# Mutating a minibinder against a DUF86 domain-containing protein

The target was a DUF86 domain-containing protein from Cyanobacteriota.

Target sequence: MILSEGNLLIHWFMDAIHQVIRSNYALLADAIQAELMFLSTLSELIEDPTFRESIAEVIYSLGELSDTIDLQRRYLRSR

Starting binder sequence: MSEEERKEILKEKLIKLMEKRVKVLKELVKIFESLEDADSPKGKVIIAGFNFFIDMNKFYKELLEAS

Backbone model:
């Protein structure tokens, strides 16, 4: 279930992200913030060091993406 | 930096995020399969994690289809 659905999700998610980047940075930023909050909670609840390290890598990448989107939104609003 | 370059950087970061998210999902499956009791509090947290990732993917998909 999850592994097979994971492959389909990756494909659909990548296509979806390309469209959001073109259309609506604000909604993407909101979705990223929700994911950051959930991942932090999940990392606290699941006490597995390997899992926590993998979560930390995702959280770091989400933070970088969020910063990049925030800069883009400021650029577009200032035009 | 041009607008096209900014978009490409965003796409690259999103792709790397997806790869790391798949890694997290694989670890979550391994932890779930190792549980002695899937109805335990830990098992319920893991199921909530699966459901959250599904809901987030549905949210992203619906957002993009509306634009």
């Amino acid at each position: 279930m999850i592994l097979s659905e994971g492959n389909l999700l990756i494909h659909w998610f990548m296509d979806a992200i390309h469209q959001v980047i073109r259309s609506n940075y604000a909604l993407l930023a909101d979705a990223i913030q929700a994911e950051l909050m959930f991942l932090s909670t999940l990392s606290e609840l699941i006490e597995d060091p390997t899992f926590r390290e993998s979560i930390a890598e995702v959280i770091y990448s989400l933070g970088e993406l969020s910063d990049t989107i925030d800069l883009q939104r400021r650029y577009l609003r200032s035009r | 930096m041009s607008e096209e370059e900014r978009k490409e950087i965003l796409k690259e970061k999103l792709i790397k995020l997806m790869e790391k998210r798949v890694k997290v999902l694989k670890e979550l499956v391994k932890i779930f399969e190792s549980l002695e009791d899937a109805d335990s509090p830990k098992g319920k947290v893991i199921i909530a994690g699966f459901n959250f990732f599904i809901d987030m993917n549905k949210f992203y998909k619906e957002l993009l289809e509306a634009s």

All structures and binding effects described here came from computational prediction, not from laboratory experiments.

## Variant 1: K13H and L14N

These mutations changed neighbors in the binder's first helix. The starting design had no reliable placement on the target, so its residues had no assignable partners. Introducing K13H and L14N decreased predicted affinity. The placement stayed uncertain, although asparagine generally supports a helix less well than leucine.

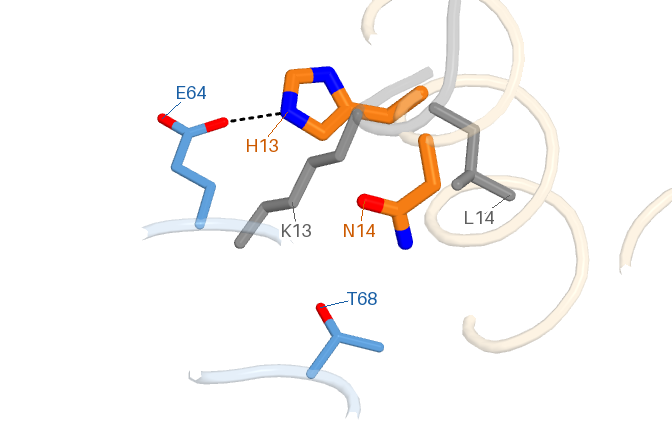
K13H and L14N near target E64 and T68, with the old binder overlaid on the new pose, old side chains in gray, new ones in orange and target residues in blue. Only one of the repeated predictions is pictured each time, with dashes for its possible hydrogen bonds; the text follows the consensus of the predictions, so the two can differ.

## Variant 2: M18R, R21E and L64K

Two hydrophobic residues of the starting design, one in each helix, became positively charged, and the charge at position 21 was reversed. The binder was predicted to bind less readily. No dependable pose emerged to explain why.

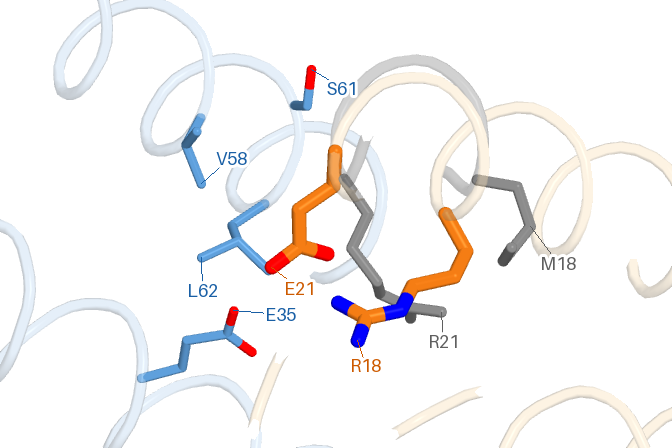
R21E and M18R near target E35, V58, S61 and L62, with the old binder overlaid on the new pose.

## Variant 3: L10M and E65K

A first-helix leucine became a more flexible methionine, and a second-helix glutamate became lysine. Predicted binding after these mutations was weaker than for the starting design, and the complex remained poorly defined.

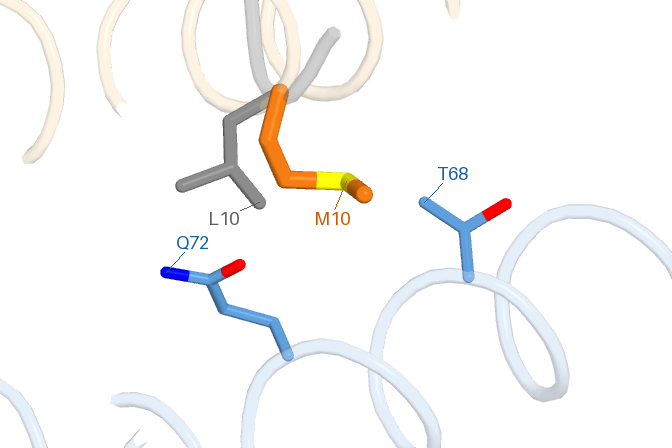
L10M near target T68 and Q72, with the old binder overlaid on the new pose.

## Variant 4: L10W and R21K

In the first helix, position 10 received a bulky aromatic group, while position 21 kept its positive charge. With both in place, predicted binding fell. There were no trustworthy contacts from which to assign a cause.

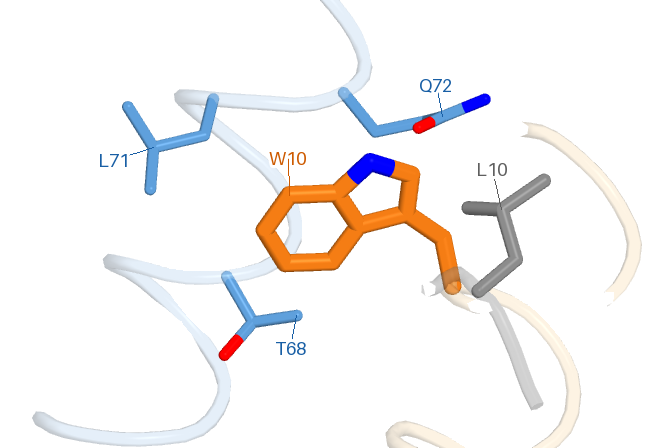
L10W near target T68, L71 and Q72, with the old binder overlaid on the new pose.

## Variant 5: K42M and Y60M

Methionines replaced a charged lysine and an aromatic tyrosine in the second helix. Introducing them lowered predicted affinity, and the binder still lacked a settled position.

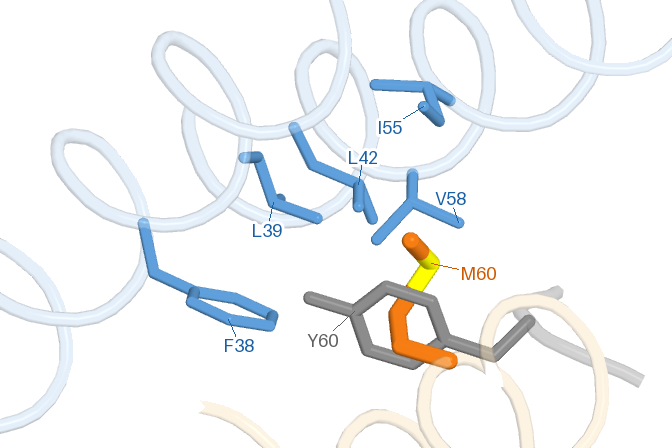
Y60M near target F38, L39, L42, I55 and V58, with the old binder overlaid on the new pose.

## Variant 6: L17Q and K23G

In the first helix, a leucine became polar and a lysine lost its side chain. This binder was expected to bind less readily. Its pose was uncertain, but glycine's tendency to destabilize helices may have contributed.

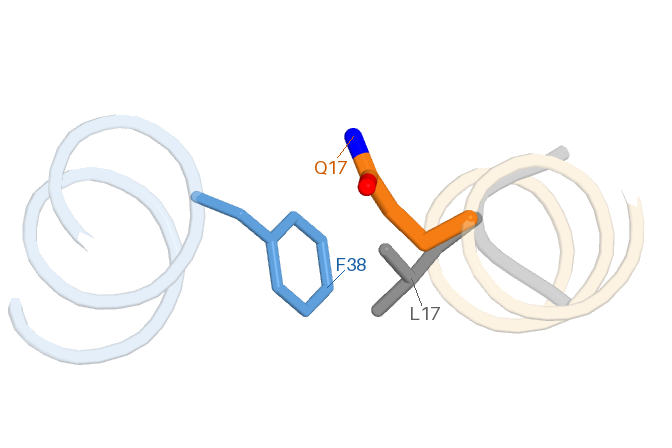
L17Q near target F38, with the old binder overlaid on the new pose.

## Variant 7: L63Q and S67L

A leucine late in the second helix became glutamine, and the terminal serine became leucine. Predicted binding was about the same. Binder Q63 now lay against target L28, and binder L67 against target N24. These contacts brought no clear advantage, so the starting design was retained.

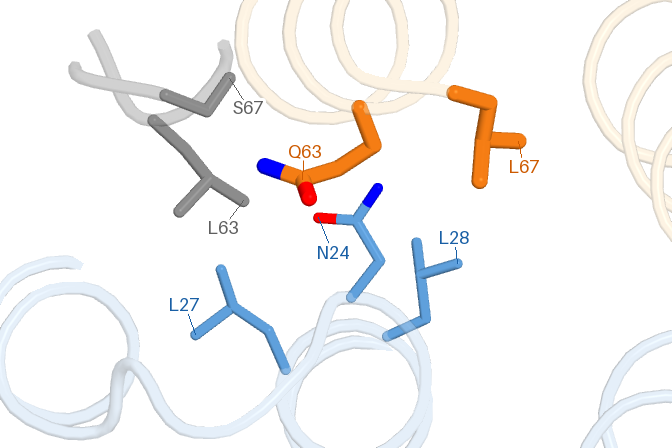
L63Q and S67L near target N24, L27 and L28, with the old binder overlaid on the new pose.

## Variant 8: M18W, I31N and N57V

The first helix gained a tryptophan and traded an isoleucine for a polar asparagine, while the second gained a valine. With these in place, modeled binding fell. The placement was too doubtful to suggest which mutation mattered.

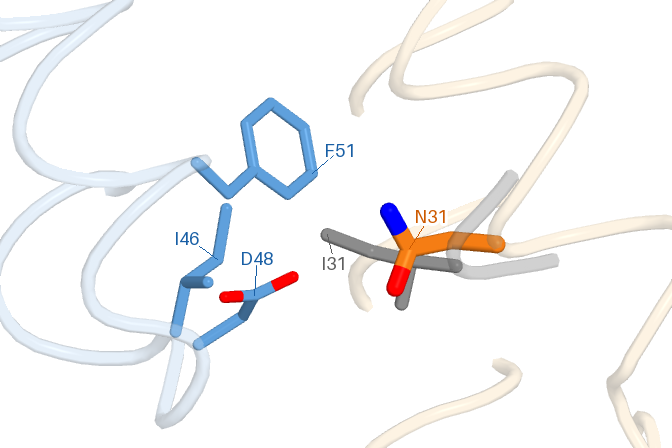
I31N near target I46, D48 and F51.

## Variant 9: M18P, F52V and L64T

Proline entered the first helix, and two hydrophobic side chains in the second became smaller. Introducing these mutations decreased predicted affinity, again without a credible pose. Proline cannot donate a backbone hydrogen bond, so it may have disrupted the helix.

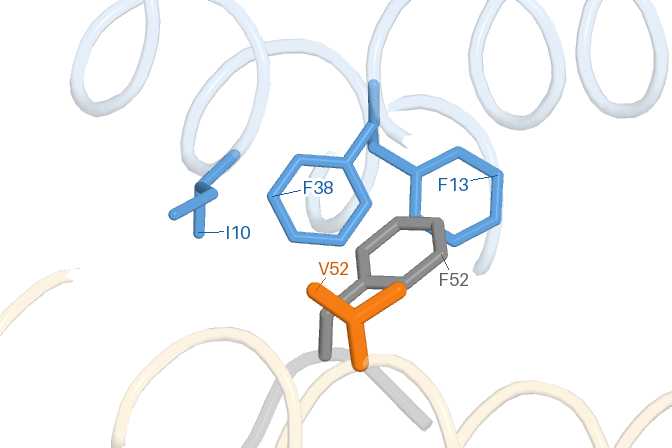
F52V near target I10, F13 and F38, with the old binder overlaid on the new pose.

## Variant 10: V29S and V45A

One valine in each helix was made smaller. The binder was predicted to bind much as before. Binder A45 rested on target L45, while binder S29 had no consistent partner. The starting design remained the best design so far.

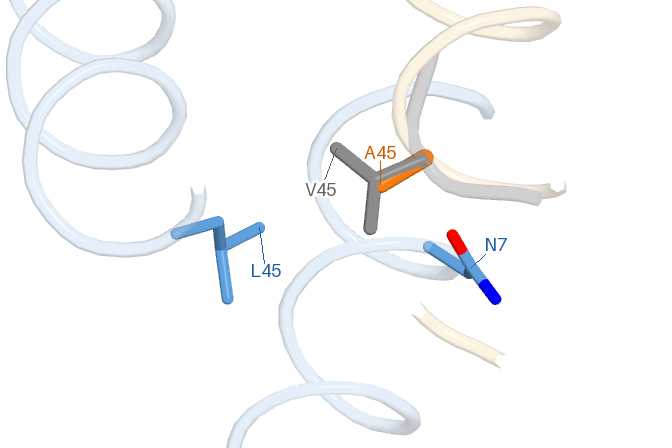
V45A near target N7 and L45, with the old binder overlaid on the new pose.

## Variant 11: V22L, I46M and L63F

Three hydrophobic residues, spread over both helices, were exchanged for other hydrophobic ones. Computed binding afterward was weaker, and no reliable interface was available to explain it.

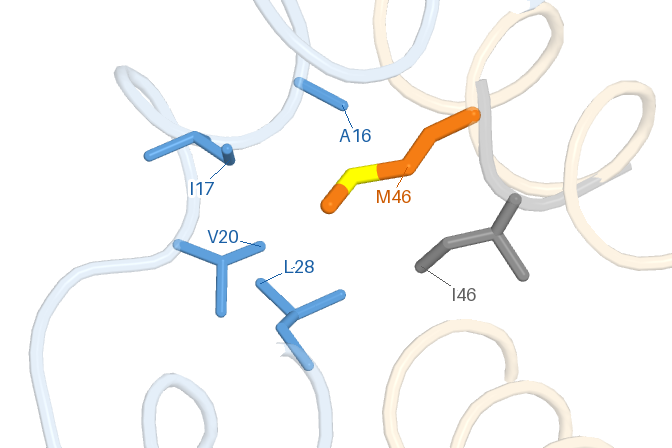
I46M near target A16, I17, V20 and L28, with the old binder overlaid on the new pose.

## Variant 12: V24A, E27V and S67L

In the first helix, a valine shrank to alanine and a glutamate became valine, while the terminal serine became leucine. None of the old residues had established partners. With these mutations in place, predicted binding rose greatly.

Binder A24 sat against target S54, binder V27 against target T50 and F51, and binder L67 against target Y25. Alanine may have let the helices approach closely, and valine probably suited the aromatic F51 better than a charged glutamate. No mutation was tested alone, and S67L had brought no clear gain alongside L63Q. All three were carried forward in the new best design so far.

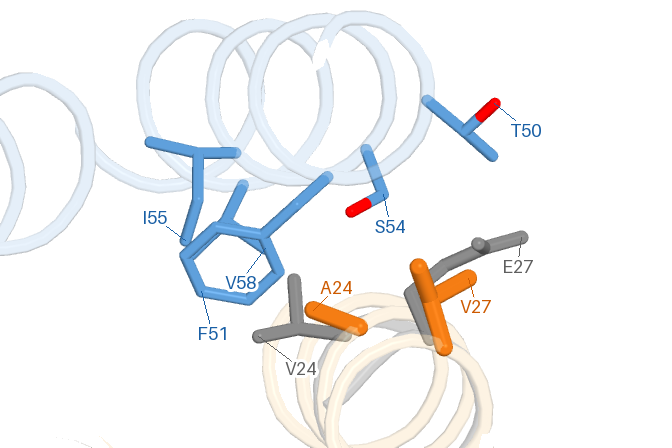
V24A and E27V near target T50, F51, S54, I55 and V58, with the old binder overlaid on the new pose.

## Variant 13: E3R, L28M and L63Y

In the best design so far, binder E3 formed a salt bridge with target R79. Binder L28 touched target F51, and binder L63 touched target V20 and L28. Introducing the three mutations sharply decreased predicted affinity, and the pose became unreliable. Arginine at position 3 could have repelled target R79, and tyrosine may have fitted poorly where leucine had met two aliphatic side chains.

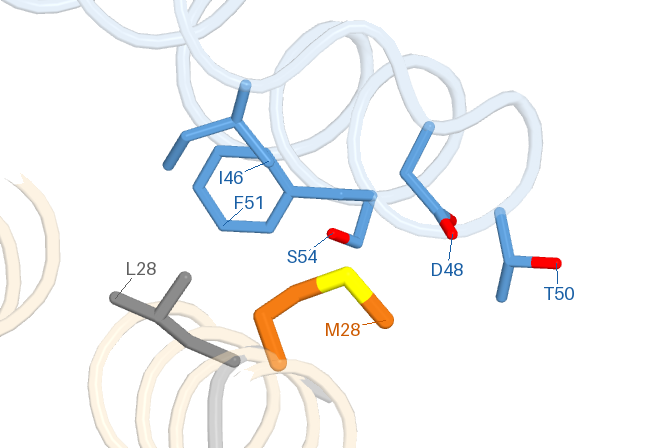
L28M near target I46, D48, T50, F51 and S54, with the variant overlaid on the earlier design's pose.

## Variant 14: R6W, A24Y and Y60E

Binder R6 lay against target Y75, and binder A24 against target S54. Binder Y60 contacted target F13 and L65 and hydrogen-bonded to target E35. The mutated binder was predicted to bind far less readily and lost its defined placement. Tyrosine may have been too large for position 24, while glutamate at 60 would have removed an aromatic ring and put a negative charge near target E35.

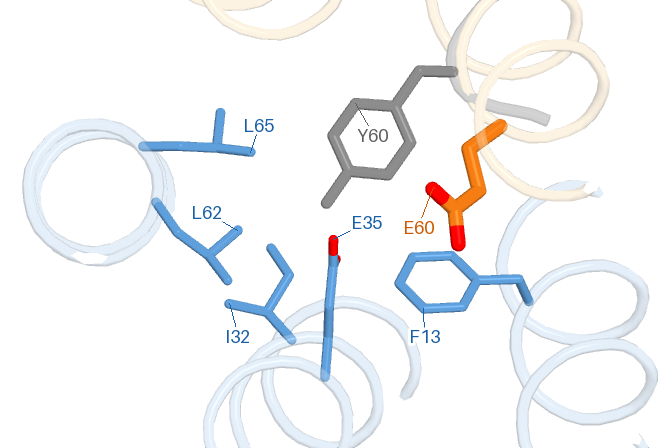
Y60E near target F13, I32, E35, L62 and L65, with the variant overlaid on the earlier design's pose.

## Variant 15: I9S and M56V

Binder I9, in the first helix, only grazed target T68. Binder M56, in the second, rested on target I10 and F13. Predicted binding after these mutations was much weaker.

Both new residues kept the same partners. Elsewhere, binder R6 gained target Q72 and binder K13 gained target E64, while binder A24 lost target S54 and binder F53 lost target I55. These shifts did not clearly explain so large a drop. Valine may have filled the space less fully than methionine, or serine may have weakened the binder's own packing.

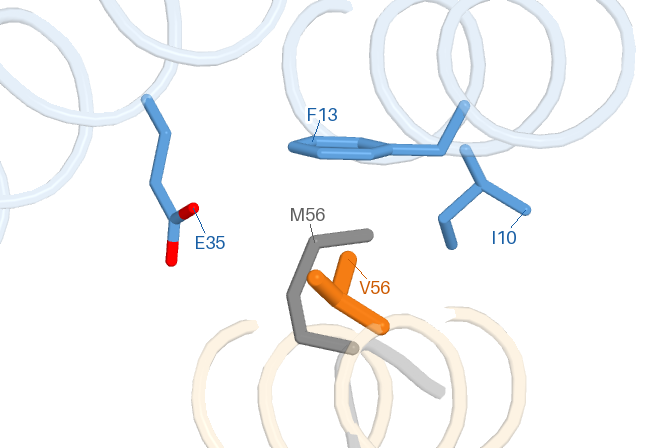
M56V near target I10, F13 and E35.

## Variant 16: R6K and F59M

Binder R6 touched target Y75, and binder F59 covered target I10, F13, M14 and I17. With R6K and F59M in place, predicted binding fell.

Binder K6 reached target Q72 as well as Y75, and binder M59 kept the phenylalanine's partners. Binder L17 gained target V58, while binder K13 lost target T68. A flexible methionine may have covered the hydrophobic patch less well than a broad ring, although R6K could also have been responsible.

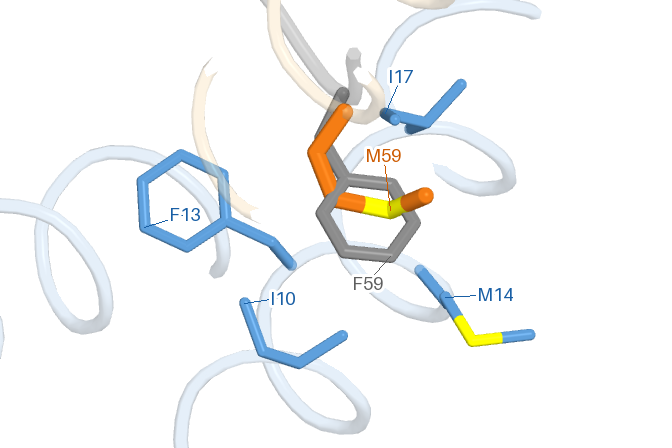
F59M near target I10, F13, M14 and I17.

## Variant 17: A24Q and I31Y

In the first helix, binder A24 faced target S54, and binder I31 lay against target D48 and F51. Introducing the two mutations greatly decreased predicted affinity and left the pose uncertain. Both side chains grew, so crowding was a plausible cause, consistent with the variant containing A24Y.

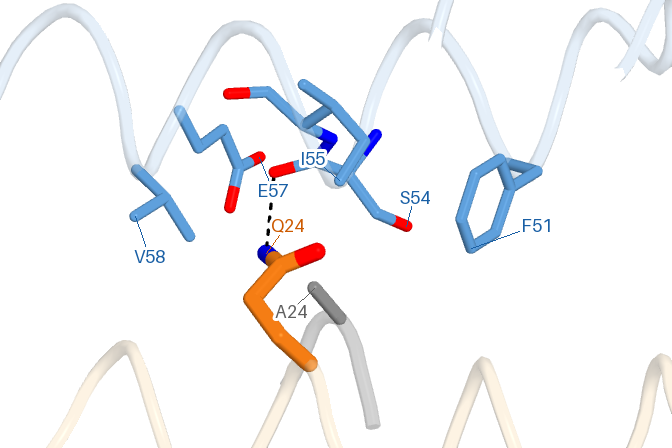
A24Q near target F51, S54, I55, E57 and V58.

## Variant 18: R21N and G49I

Binder R21, in the first helix, formed a salt bridge with target E35. Binder G49, in the second, made only marginal contact with target L42. With both replaced, the binder was predicted to bind more readily.

Binder N21 gave up the salt bridge and merely brushed target V58, but binder I49 nestled among target I2, L42, I46 and F51. Binder L10 gained target I69 and Q72, and binder F53 gained target V58. Contacts from binder K13, L14 and A24 to target T68, L65 and S54, respectively, disappeared. Isoleucine probably filled a hydrophobic space that glycine had left empty, though its effect was not isolated. Both mutations were carried forward.

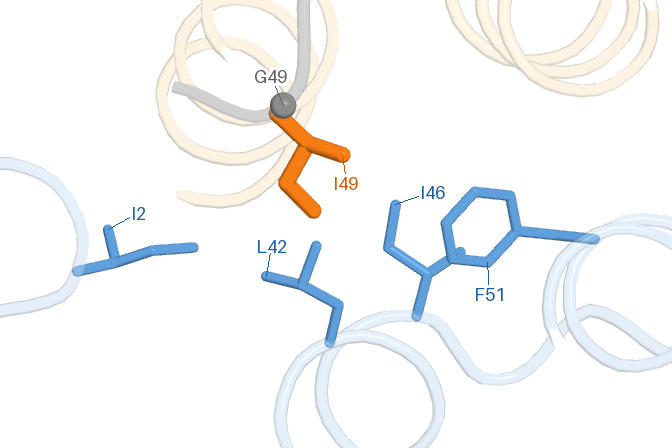
G49I near target I2, L42, I46 and F51.

## Variant 19: I31L and Y60W

In the updated best design so far, binder I31 touched target D48 and F51. Binder Y60 rested on target F13 and hydrogen-bonded to target E35. Predicted binding after the two mutations was far weaker, with no dependable pose. Tryptophan is bulkier than tyrosine and lacks its hydroxyl, while leucine branches differently from isoleucine. Either could have spoiled a close fit.

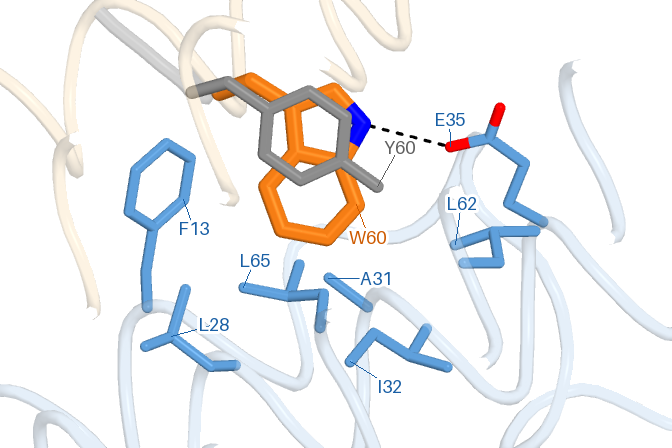
Y60W near target F13, L28, A31, I32, E35, L62 and L65.

## The overall best design

Variant 18 was the best overall, carrying R21N, V24A, E27V, G49I and S67L. It had a confidently modeled interface and far better predicted binding than the starting design.

Final binder sequence: MSEEERKEILKEKLIKLMEKNVKALKVLVKIFESLEDADSPKGKVIIAIFNFFIDMNKFYKELLEAL

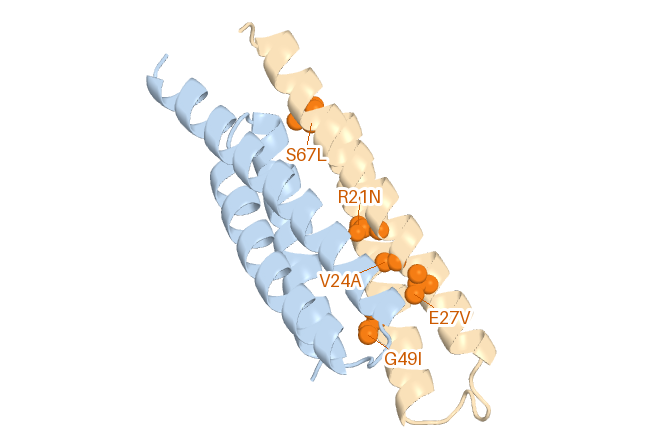
The whole final complex, with the target in pale blue, the binder in pale orange and side chains that differ from the start as orange spheres.

## What the predictions favored

The predictions favored broad hydrophobic coverage of the target's helices. In the binder's second helix, I49 filled the space by target L42 and F51, with aromatic F52 and F53 extending the contact to target F38, L39 and I55. Binder M56 and F59 covered target F13 and its surroundings, and binder L63 and L67 reached target V20, L28 and Y25. In the first helix, binder V27, L28 and I31 supplied aliphatic side chains around target F51, while binder L10 and L17 met target I69 and L62.

Complementary polar groups accompanied this packing. Binder E3 paired with target R79, binder K20 and K23 paired with target E57, and the Y60 hydroxyl suited target E35. The salt bridge from binder R21 was dispensable, at least alongside G49I.

The predictions argued against large side chains at binder position 24, like charges facing target R79 or E35, and proline or glycine within the first helix. Every variant replacing binder I31, M56, F59 or Y60 also fared worse, even with similar chemistry. Because mutations always came in groups, these preferences remained inferences. Overall, the predictions favored a small residue at 24, closely fitting hydrophobic residues at 27, 31, 49 and 56, and phenylalanine and tyrosine at 59 and 60.